Mutating a minibinder against a clostridial ribonuclease P protein

The target was the protein component of ribonuclease P from Clostridia: MLPKDRRLRKRADFRKVYQHGRSLAGRYLVVYYLNSGKNKTRFGFSISKKIGKAHERNRIKRTLREVCRKNLRQFKEGFDIIFIARSKIKGINYHGVEKDLLKLSRRANISDKR

The starting design was a 94-residue minibinder: QEEELEEILFRKASPRLRRIIRRVIRELQKTPGKAGIEAIVQIVIEVVDDEDDDDDDDDVDFLIRQLNSAFSESNGDEDDAARSFHDFLDRLLR

Co-folded model of the target and the binder:
């Protein structure tokens, strides 16, 4: 499970990332990221109600959290990161999400190339 | 900066991008009160995804970059940024 000190939770923190961060689009995700000046990188997730019912959205959020937890060492520190689910993410398994998320993170230069 | 904006406006939106822009504007008009950046980002993504096109990543990147620019220039004034973004979209439709 992704530790609490690695979670972006406050609405004000999300707003800062949207307002001041940069973005990139991938096949299943859009990423927003901001150098927060803090020691630890934190992850937030945004999953529109249009994507599915509550249990479907919760499953997608758990998948995204687990991908981030498993690959935490690959991420550079000091970022606040928001992953936004695109509708195409429905029906994509853990490995497909992981591949797209890591590819997108390398393109954004918020993770190492390994 | 002025040169990049002028080149974008000169190229005019493709028929596909114009449909997307019209739909984004309609969704923004449906939103009661003033939309914050989070809501506008979601509208853009949802409208582009509804077009069911294999090459829609560039449209998302383009529209969201313009939105991000409007918010950066406003120093966080969401009303001013939303208006600037809407004005940009209107200019692309002309």
């Amino acid at each position: 499970m992704l530790p609490k000190d690695r979670r972006l939770r406050k609405r004000a923190d999300f707003r800062k990332v949207y307002q001041h961060g940069r973005s990139l689009a991938g096949r299943y995700l859009v990423v927003y990221y901001l150098n927060s000046g803090k020691n630890k990188t934190r992850f937030g997730f945004s999953i529109s109600k249009k994507i599915g019912k509550a249990h479907e959205r919760n499953r997608i959020k758990r998948t995204l959290r687990e991908v981030c937890r498993k690959n935490l060492r690959q991420f550079k520190e000091g970022f606040d990161i928001i992953f936004i689910a695109r509708s195409k993410i429905k029906g994509i398994n853990y490995h497909g999400v992981e591949k797209d998320l890591l590819k997108l993170s390398r393109r954004a230069n918020i993770s190492d190339k390994r | 900066q002025e040169e990049e904006l002028e080149e974008i406006l000169f190229r005019k939106a493709s028929p596909r991008l114009r449909r997307i822009i019209r739909r984004v504007i309609r969704e923004l008009q449906k939103t009661p009160g003033k939309a914050g950046i989070e809501a506008i980002v979601q509208i853009v993504i949802e409208v582009v995804d509804d077009e069911d096109d294999d090459d829609d990543d560039d449209d998302v990147d383009f529209l969201i970059r313009q939105l991000n620019s409007a918010f950066s220039e406003s120093n966080g004034d969401e009303d001013d940024a939303a208006r600037s973004f809407h004005d940009f979209l209107d200019r692309l439709l002309r």

The site centred on the target's β-strands, including S23, A25, V30, Y32, S46 and I84. Around them lay helical Y18 and Q19 and the basic residues K50, R86 and K88. The binder covered this surface mainly with helices 3 and 4 and the acidic loop between them.

All structures and binding effects here came from computation, with nothing measured. A script chose the mutations, and each candidate was built on and compared with the best design so far, called the working design. Mutations always refer to the binder.

1. D61N left the modelled interaction about as strong as before. Like the aspartate, the asparagine in helix 4 rested against target A25 and hydrogen-bonded to its backbone, which suggested that this contact did not need a negative charge. The starting design stayed in place.

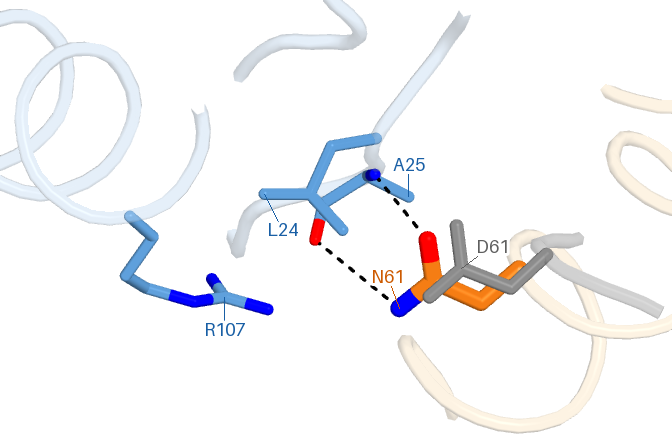
D61N near target L24, A25 and R107, with the old side chain in gray, the new one in orange and target residues in blue. The close-ups each come from a single predicted structure, whose polar contacts are dashed; the description keeps to bonds found in a majority of the models.

2. V41W made the modelled interaction much weaker. The valine in helix 3 had sat against target Y32, whereas the tryptophan candidate could not be placed reliably on the target. The large indole ring probably did not fit a space suited to valine.

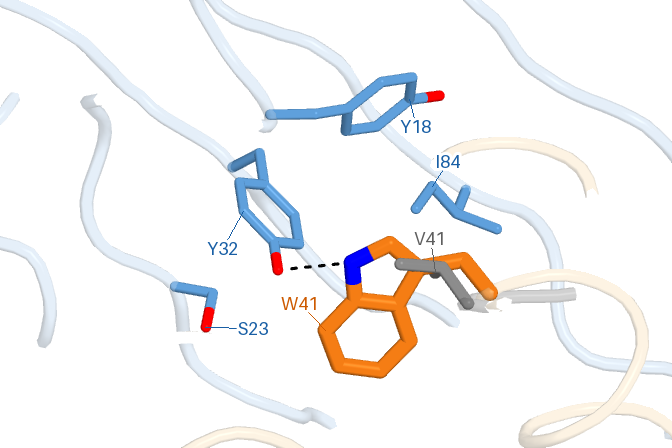
V41W with target Y18, S23, Y32 and I84.

3. I45M underperformed in silico. Methionine touched the same target residues from helix 3 as isoleucine had: V30, I84 and R86. Elsewhere, binder D55 gained a salt bridge to target K88, and binder E78 lost its hydrogen bond to target Q19. These contacts did not clearly explain the decline, though a flexible methionine may suit the hydrophobic patch less well than a compact, branched isoleucine.

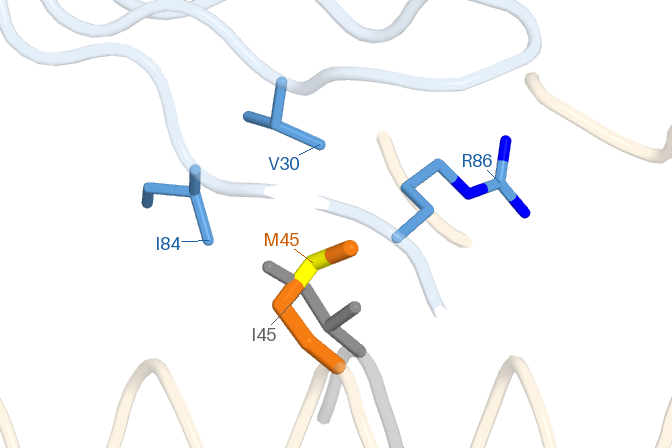
I45M with target V30, I84 and R86.

4. D49R/I64Y/E78A was far inferior by the score and gave no trustworthy binding pose. Binder D49 had paired with target R86 and hydrogen-bonded to S87, binder I64 had lain against target Y32, and binder E78 had engaged target R15 and Q19. An arginine facing R86 was a plausible source of repulsion, but the three effects could not be separated.

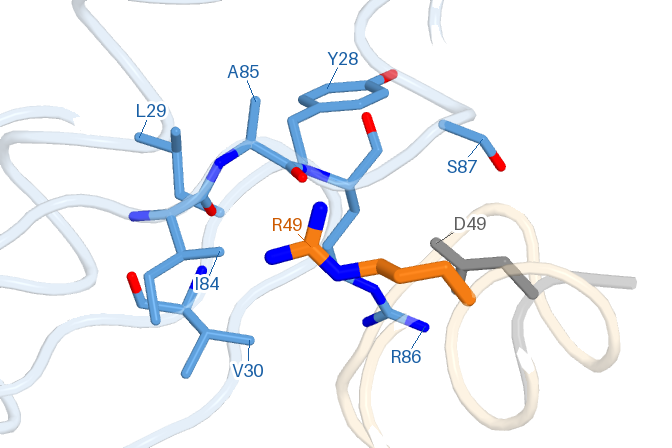
D49R, laid onto the earlier design's pose, with target residues including I84, R86 and S87.

5. With I64L, the modelled interaction got stronger. This helix 4 side chain switched its contact from target Y32 to S23, while binder I45 lost touch with target R86. Leucine has the same volume as isoleucine but branches farther from the backbone and is more at home in a helix, so shape or helix stability may have helped. This became the working design.

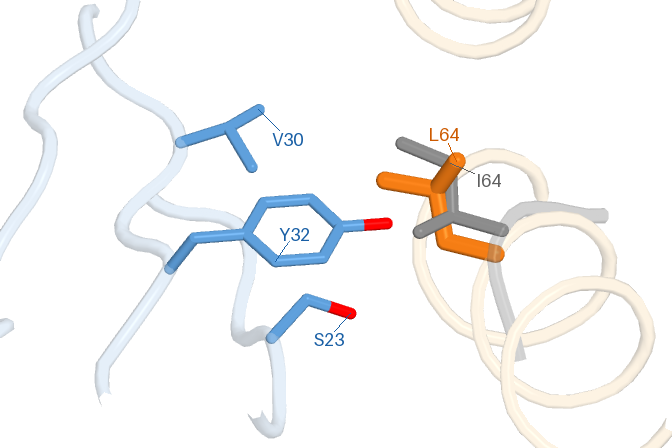
I64L with target S23, V30 and Y32.

6. I45W/V60I/G76S/E78Y underperformed badly in silico, and its position on the target was uncertain. Previously, binder I45 had covered target V30 and I84, V60 had met target A25, G76 had grazed target Q19, and E78 had paired with target R15. Crowding by the tryptophan was one possible cause among the four changes.

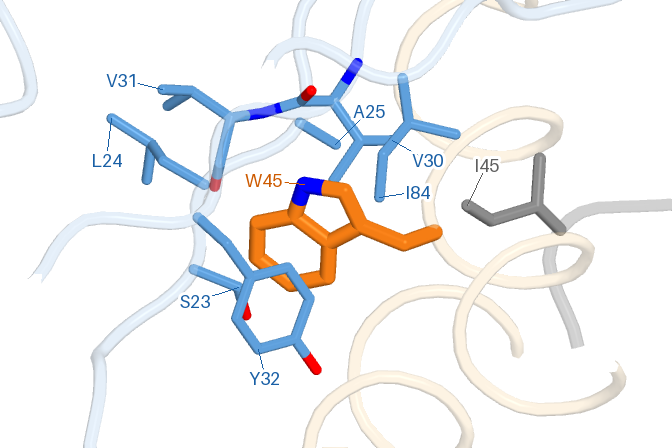
I45W, laid onto the earlier design's pose, with target residues including V30, Y32 and I84.

7. E38T/Q42I/L64F/E78D weakened the modelled interaction sharply. Binder T38 still met target Y18, and F64 moved from target S23 to V30 and Y32. Isoleucine at 42 could not keep the hydrogen bond to target S46, and the shorter D78 touched target R15 without a salt bridge. Binder D56 also lost its pairing with target K88. The polar losses may have outweighed gains elsewhere, such as a hydrogen bond from binder S74 to target Q19.

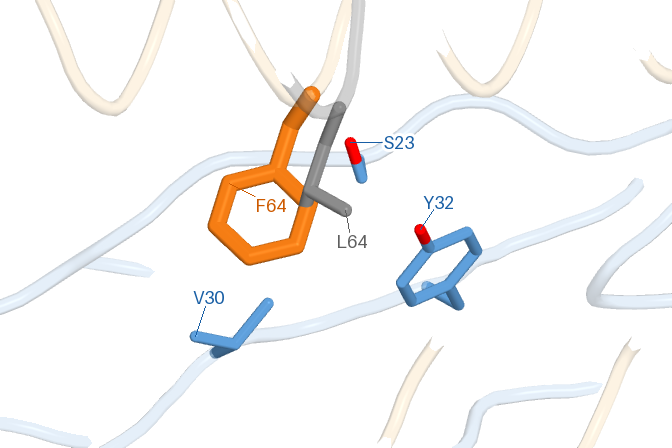
L64F with target S23, V30 and Y32.

8. By the score, E38D/E46D/V48E/D56N was far inferior. Binder D38 kept contact with target Y18, and E48 even gained a salt bridge to target R86. However, shortening binder E46 cost its links to target S48 and K50, and the neutral N56 gave up the salt bridge to target K88. The new charge pair did not rescue the set, and no single mutation could be blamed.

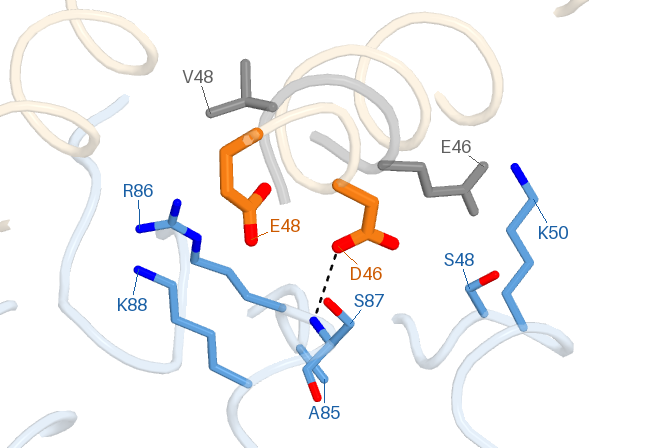
E46D and V48E with target residues including S48, K50 and R86.

9. D53R/D57E/F71W/E78A outperformed the working design by a wide margin in silico. In the binder's loop, R53 made a backbone hydrogen bond to target K88. The longer E57 traded a salt bridge with target R86 for contact with A25 and G26 and a hydrogen bond to the R27 backbone. Binder W71 stayed on target Q19, A78 gave up the pairing with target R15, and E38 picked up one with target R11. A closer fit to the target's G26–R27 loop may have contributed, though no mutation was isolated. All four were carried forward.

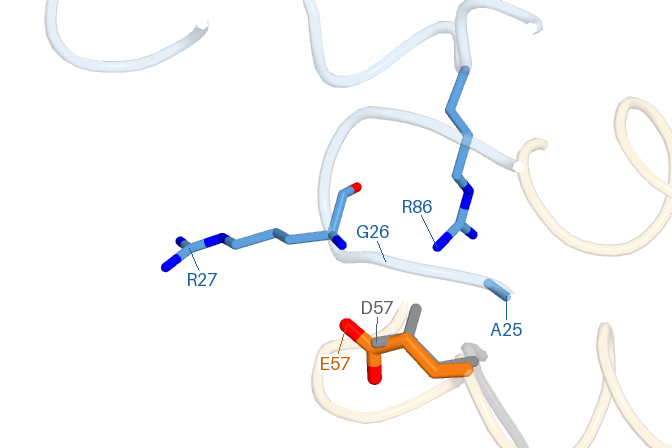
D57E with target A25, G26, R27 and R86.

10. The modelled interaction got much weaker with E38P/Q42R/D56R/E57D. Binder P38 lost the salt bridge to target R11, and R42 lost the hydrogen bond to target S46. Binder R56 and D57 made no lasting contact, abandoning target R86 and K88 and the A25–R27 stretch respectively. Proline may also have strained helix 3, and the added arginines were probably a poor match for a basic surface.

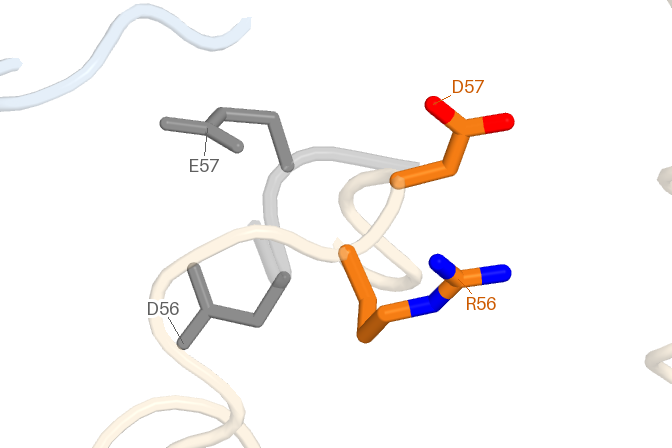
E57D and D56R, with the old binder laid onto the new pose and no target residue near enough to draw.

11. D56W/D61A/W71Q fell far below the working design by the score. Tryptophan at 56 lost the salt bridges to target R86 and K88, and alanine at 61 only brushed target A25, with no hydrogen bond. Binder D49 also loosened its hold on target S87. Binder Q71 found the backbone of target Y18 and Q19, but those hydrogen bonds apparently could not offset the losses.

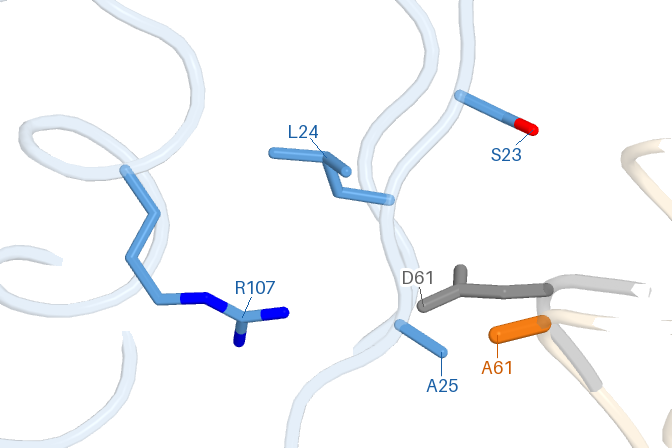
D61A with target S23, L24, A25 and R107.

12. E38Y/I45Y/D61V heavily underperformed in silico, with no dependable pose to inspect. It replaced the binder's acids facing target R11 and the A25 backbone, and put a ring where isoleucine had fitted against target V30 and I84. Either the lost polar groups or the extra bulk could have been responsible.

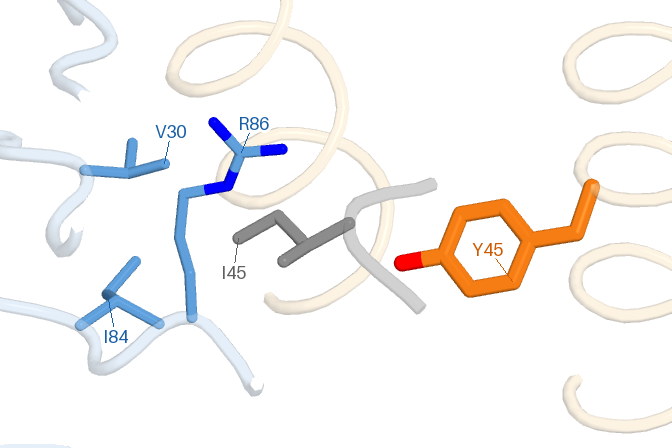
I45Y, laid onto the earlier design's pose, with target V30, I84 and R86.

13. E38D/E46K/E57R/S72T gave a weaker modelled interaction. Binder K46 now lay beside target K50, replacing a salt bridge with like charges. Binder R57 still touched target A25 and G26, but lost the bond to the R27 backbone and approached the positive K103 and R107. Binder D38 no longer paired with target R11, while T72, like the serine, hardly reached target Q19. Charge repulsion was a likely contributor.

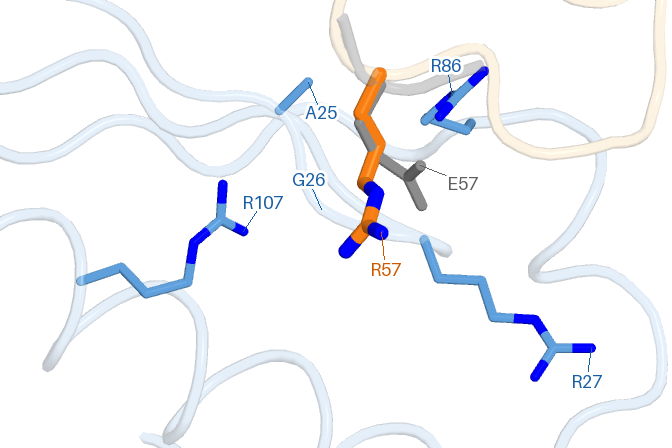
E57R with target A25, G26, R27, R86 and R107.

14. V41T/D54P/D61S/N68E proved far inferior by the score. Binder T41 hydrogen-bonded to target Y32 but left Y18, and E68 bonded to target S23 but left Y32. Binder S61 kept the bond to the target A25 backbone without nestling against L24 and A25, and P54 lost a marginal contact with target K88. Binder E38 and E57 also lost their bonds to target R11 and R27. Looser packing around the tyrosines may have been part of the cost.

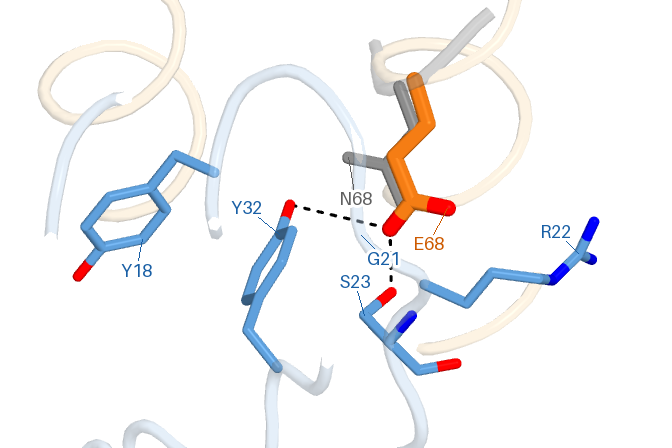
N68E with target Y18, G21, R22, S23 and Y32.

15. E38F/V41G/N68V greatly weakened the modelled interaction and left the pose unresolved. Glycine removed the side chain that had met target Y18 and Y32, and valine could not supply the hydrogen bonds from binder N68 to target S23 and Y32. Phenylalanine also removed the charge facing target R11. Any of these might have unseated the binder.

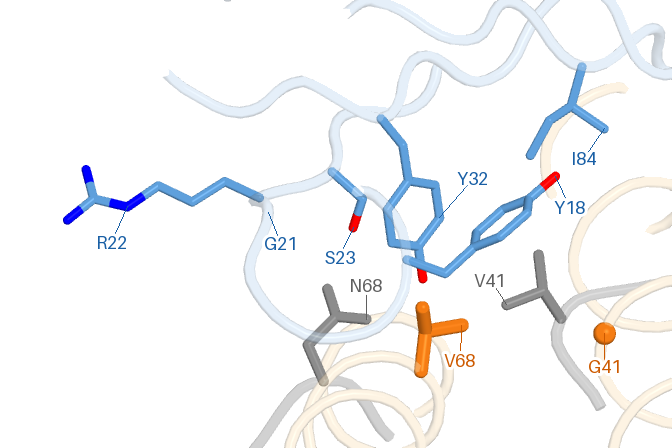
N68V and V41G, laid onto the earlier design's pose, with target residues including Y18, S23 and Y32.

16. E46D performed about level with the working design in silico. The shorter acid still touched target K50 but lost the salt bridge to it and the hydrogen bond to target S48. Binder Q42 also let go of target S46. These bonds seemed to count for little here, suggesting that E46D alone did not explain candidate 8. The glutamate was kept.

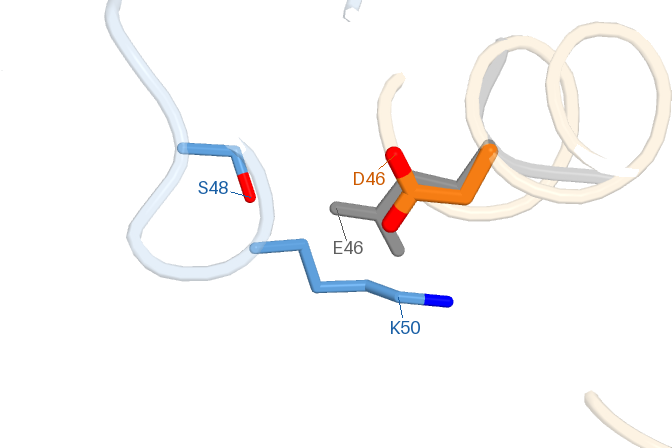
E46D with target S48 and K50.

17. I37V/E38Q/W71V was superior by the score. Binder V37 kept contact with target Y18 but left Q19, Q38 stayed on target Y18 without the R11 salt bridge, and V71 still met target Q19. Meanwhile, the backbone of binder G76 gained a hydrogen bond to target Q19, and E57 settled against target R27. Smaller side chains may have let the binder sit more snugly, though the credit could not be divided. This became the working design.

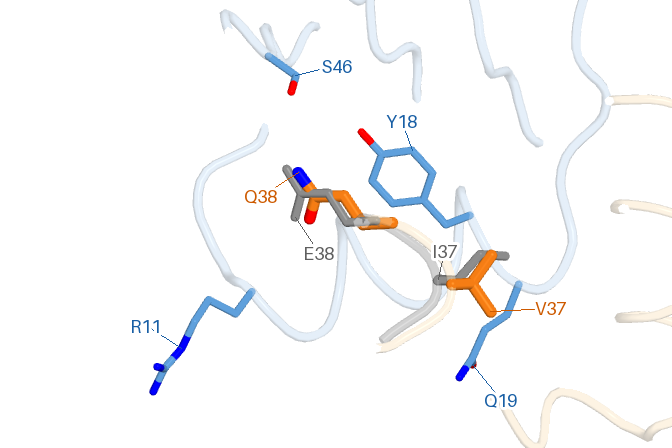
E38Q and I37V with target R11, Y18, Q19 and S46.

18. D49W/D54S/E57D made the modelled interaction much weaker, and no convincing pose emerged. Tryptophan removed the binder carboxylate that had engaged target R86 and S87, and aspartate shortened the side chain lying along target A25–R27. Binder D54 had only skimmed target R27 and K88, so the other two changes were the likelier causes.

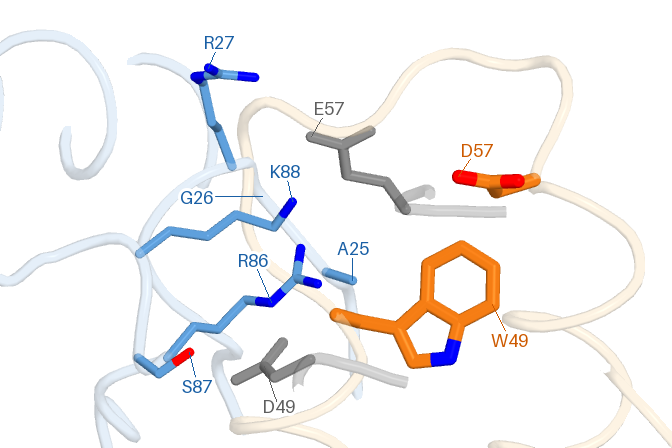
D49W and E57D, laid onto the earlier design's pose, with target A25–R27 and R86–K88.

The best design overall was candidate 17, which carried I37V/E38Q/D53R/D57E/I64L/F71V/E78A relative to the start. It was far superior to the starting design by the score, and its interface was predicted with confidence.

Its sequence was: QEEELEEILFRKASPRLRRIIRRVIRELQKTPGKAGVQAIVQIVIEVVDDEDRDDDEDDVDFLLRQLNSAVSESNGDADDAARSFHDFLDRLLR

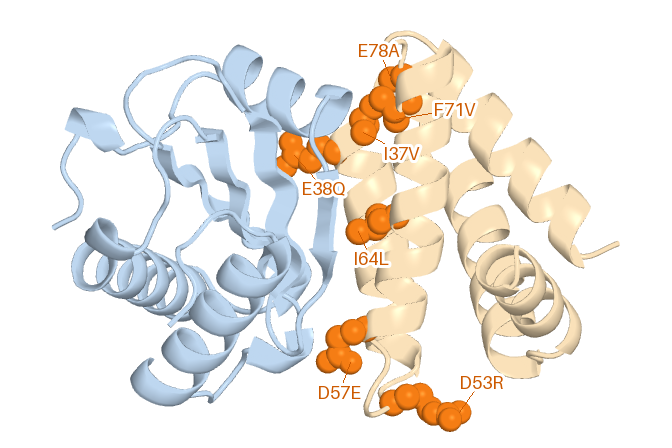
The final complex, with the target in pale blue, the binder in pale orange and side chains that differ from the start as orange spheres.

At the centre of this site, the predictions favored modest aliphatic side chains on the binder: V41 against target Y18 and Y32, I45 against target V30 and I84, and L64 against target S23. These preferences had the firmest support, because each position was tested by a single mutation. Every candidate that put an aromatic ring at one of them fared much worse in silico.

Around that core, the predictions favored acidic and polar residues, although the evidence came mostly from combined mutations. Binder D49 and D56 served target R86, S87 and K88, E57 reached the target's R27 backbone, and N68 bridged target S23 and Y32. Position 61 accepted aspartate or asparagine for its bond to the target A25 backbone, and position 46 accepted either acid. Near target Y18 and Q19, the favored combination was V37, Q38 and V71, and the salt bridges to target R11 and R15 appeared dispensable.

The predictions argued against bulky rings in the core, against stripping the hydrogen-bonding groups from binder positions 49, 61 and 68, and against positive charge at 46, 49, 56 or 57, where the binder faced the target's own lysines and arginines.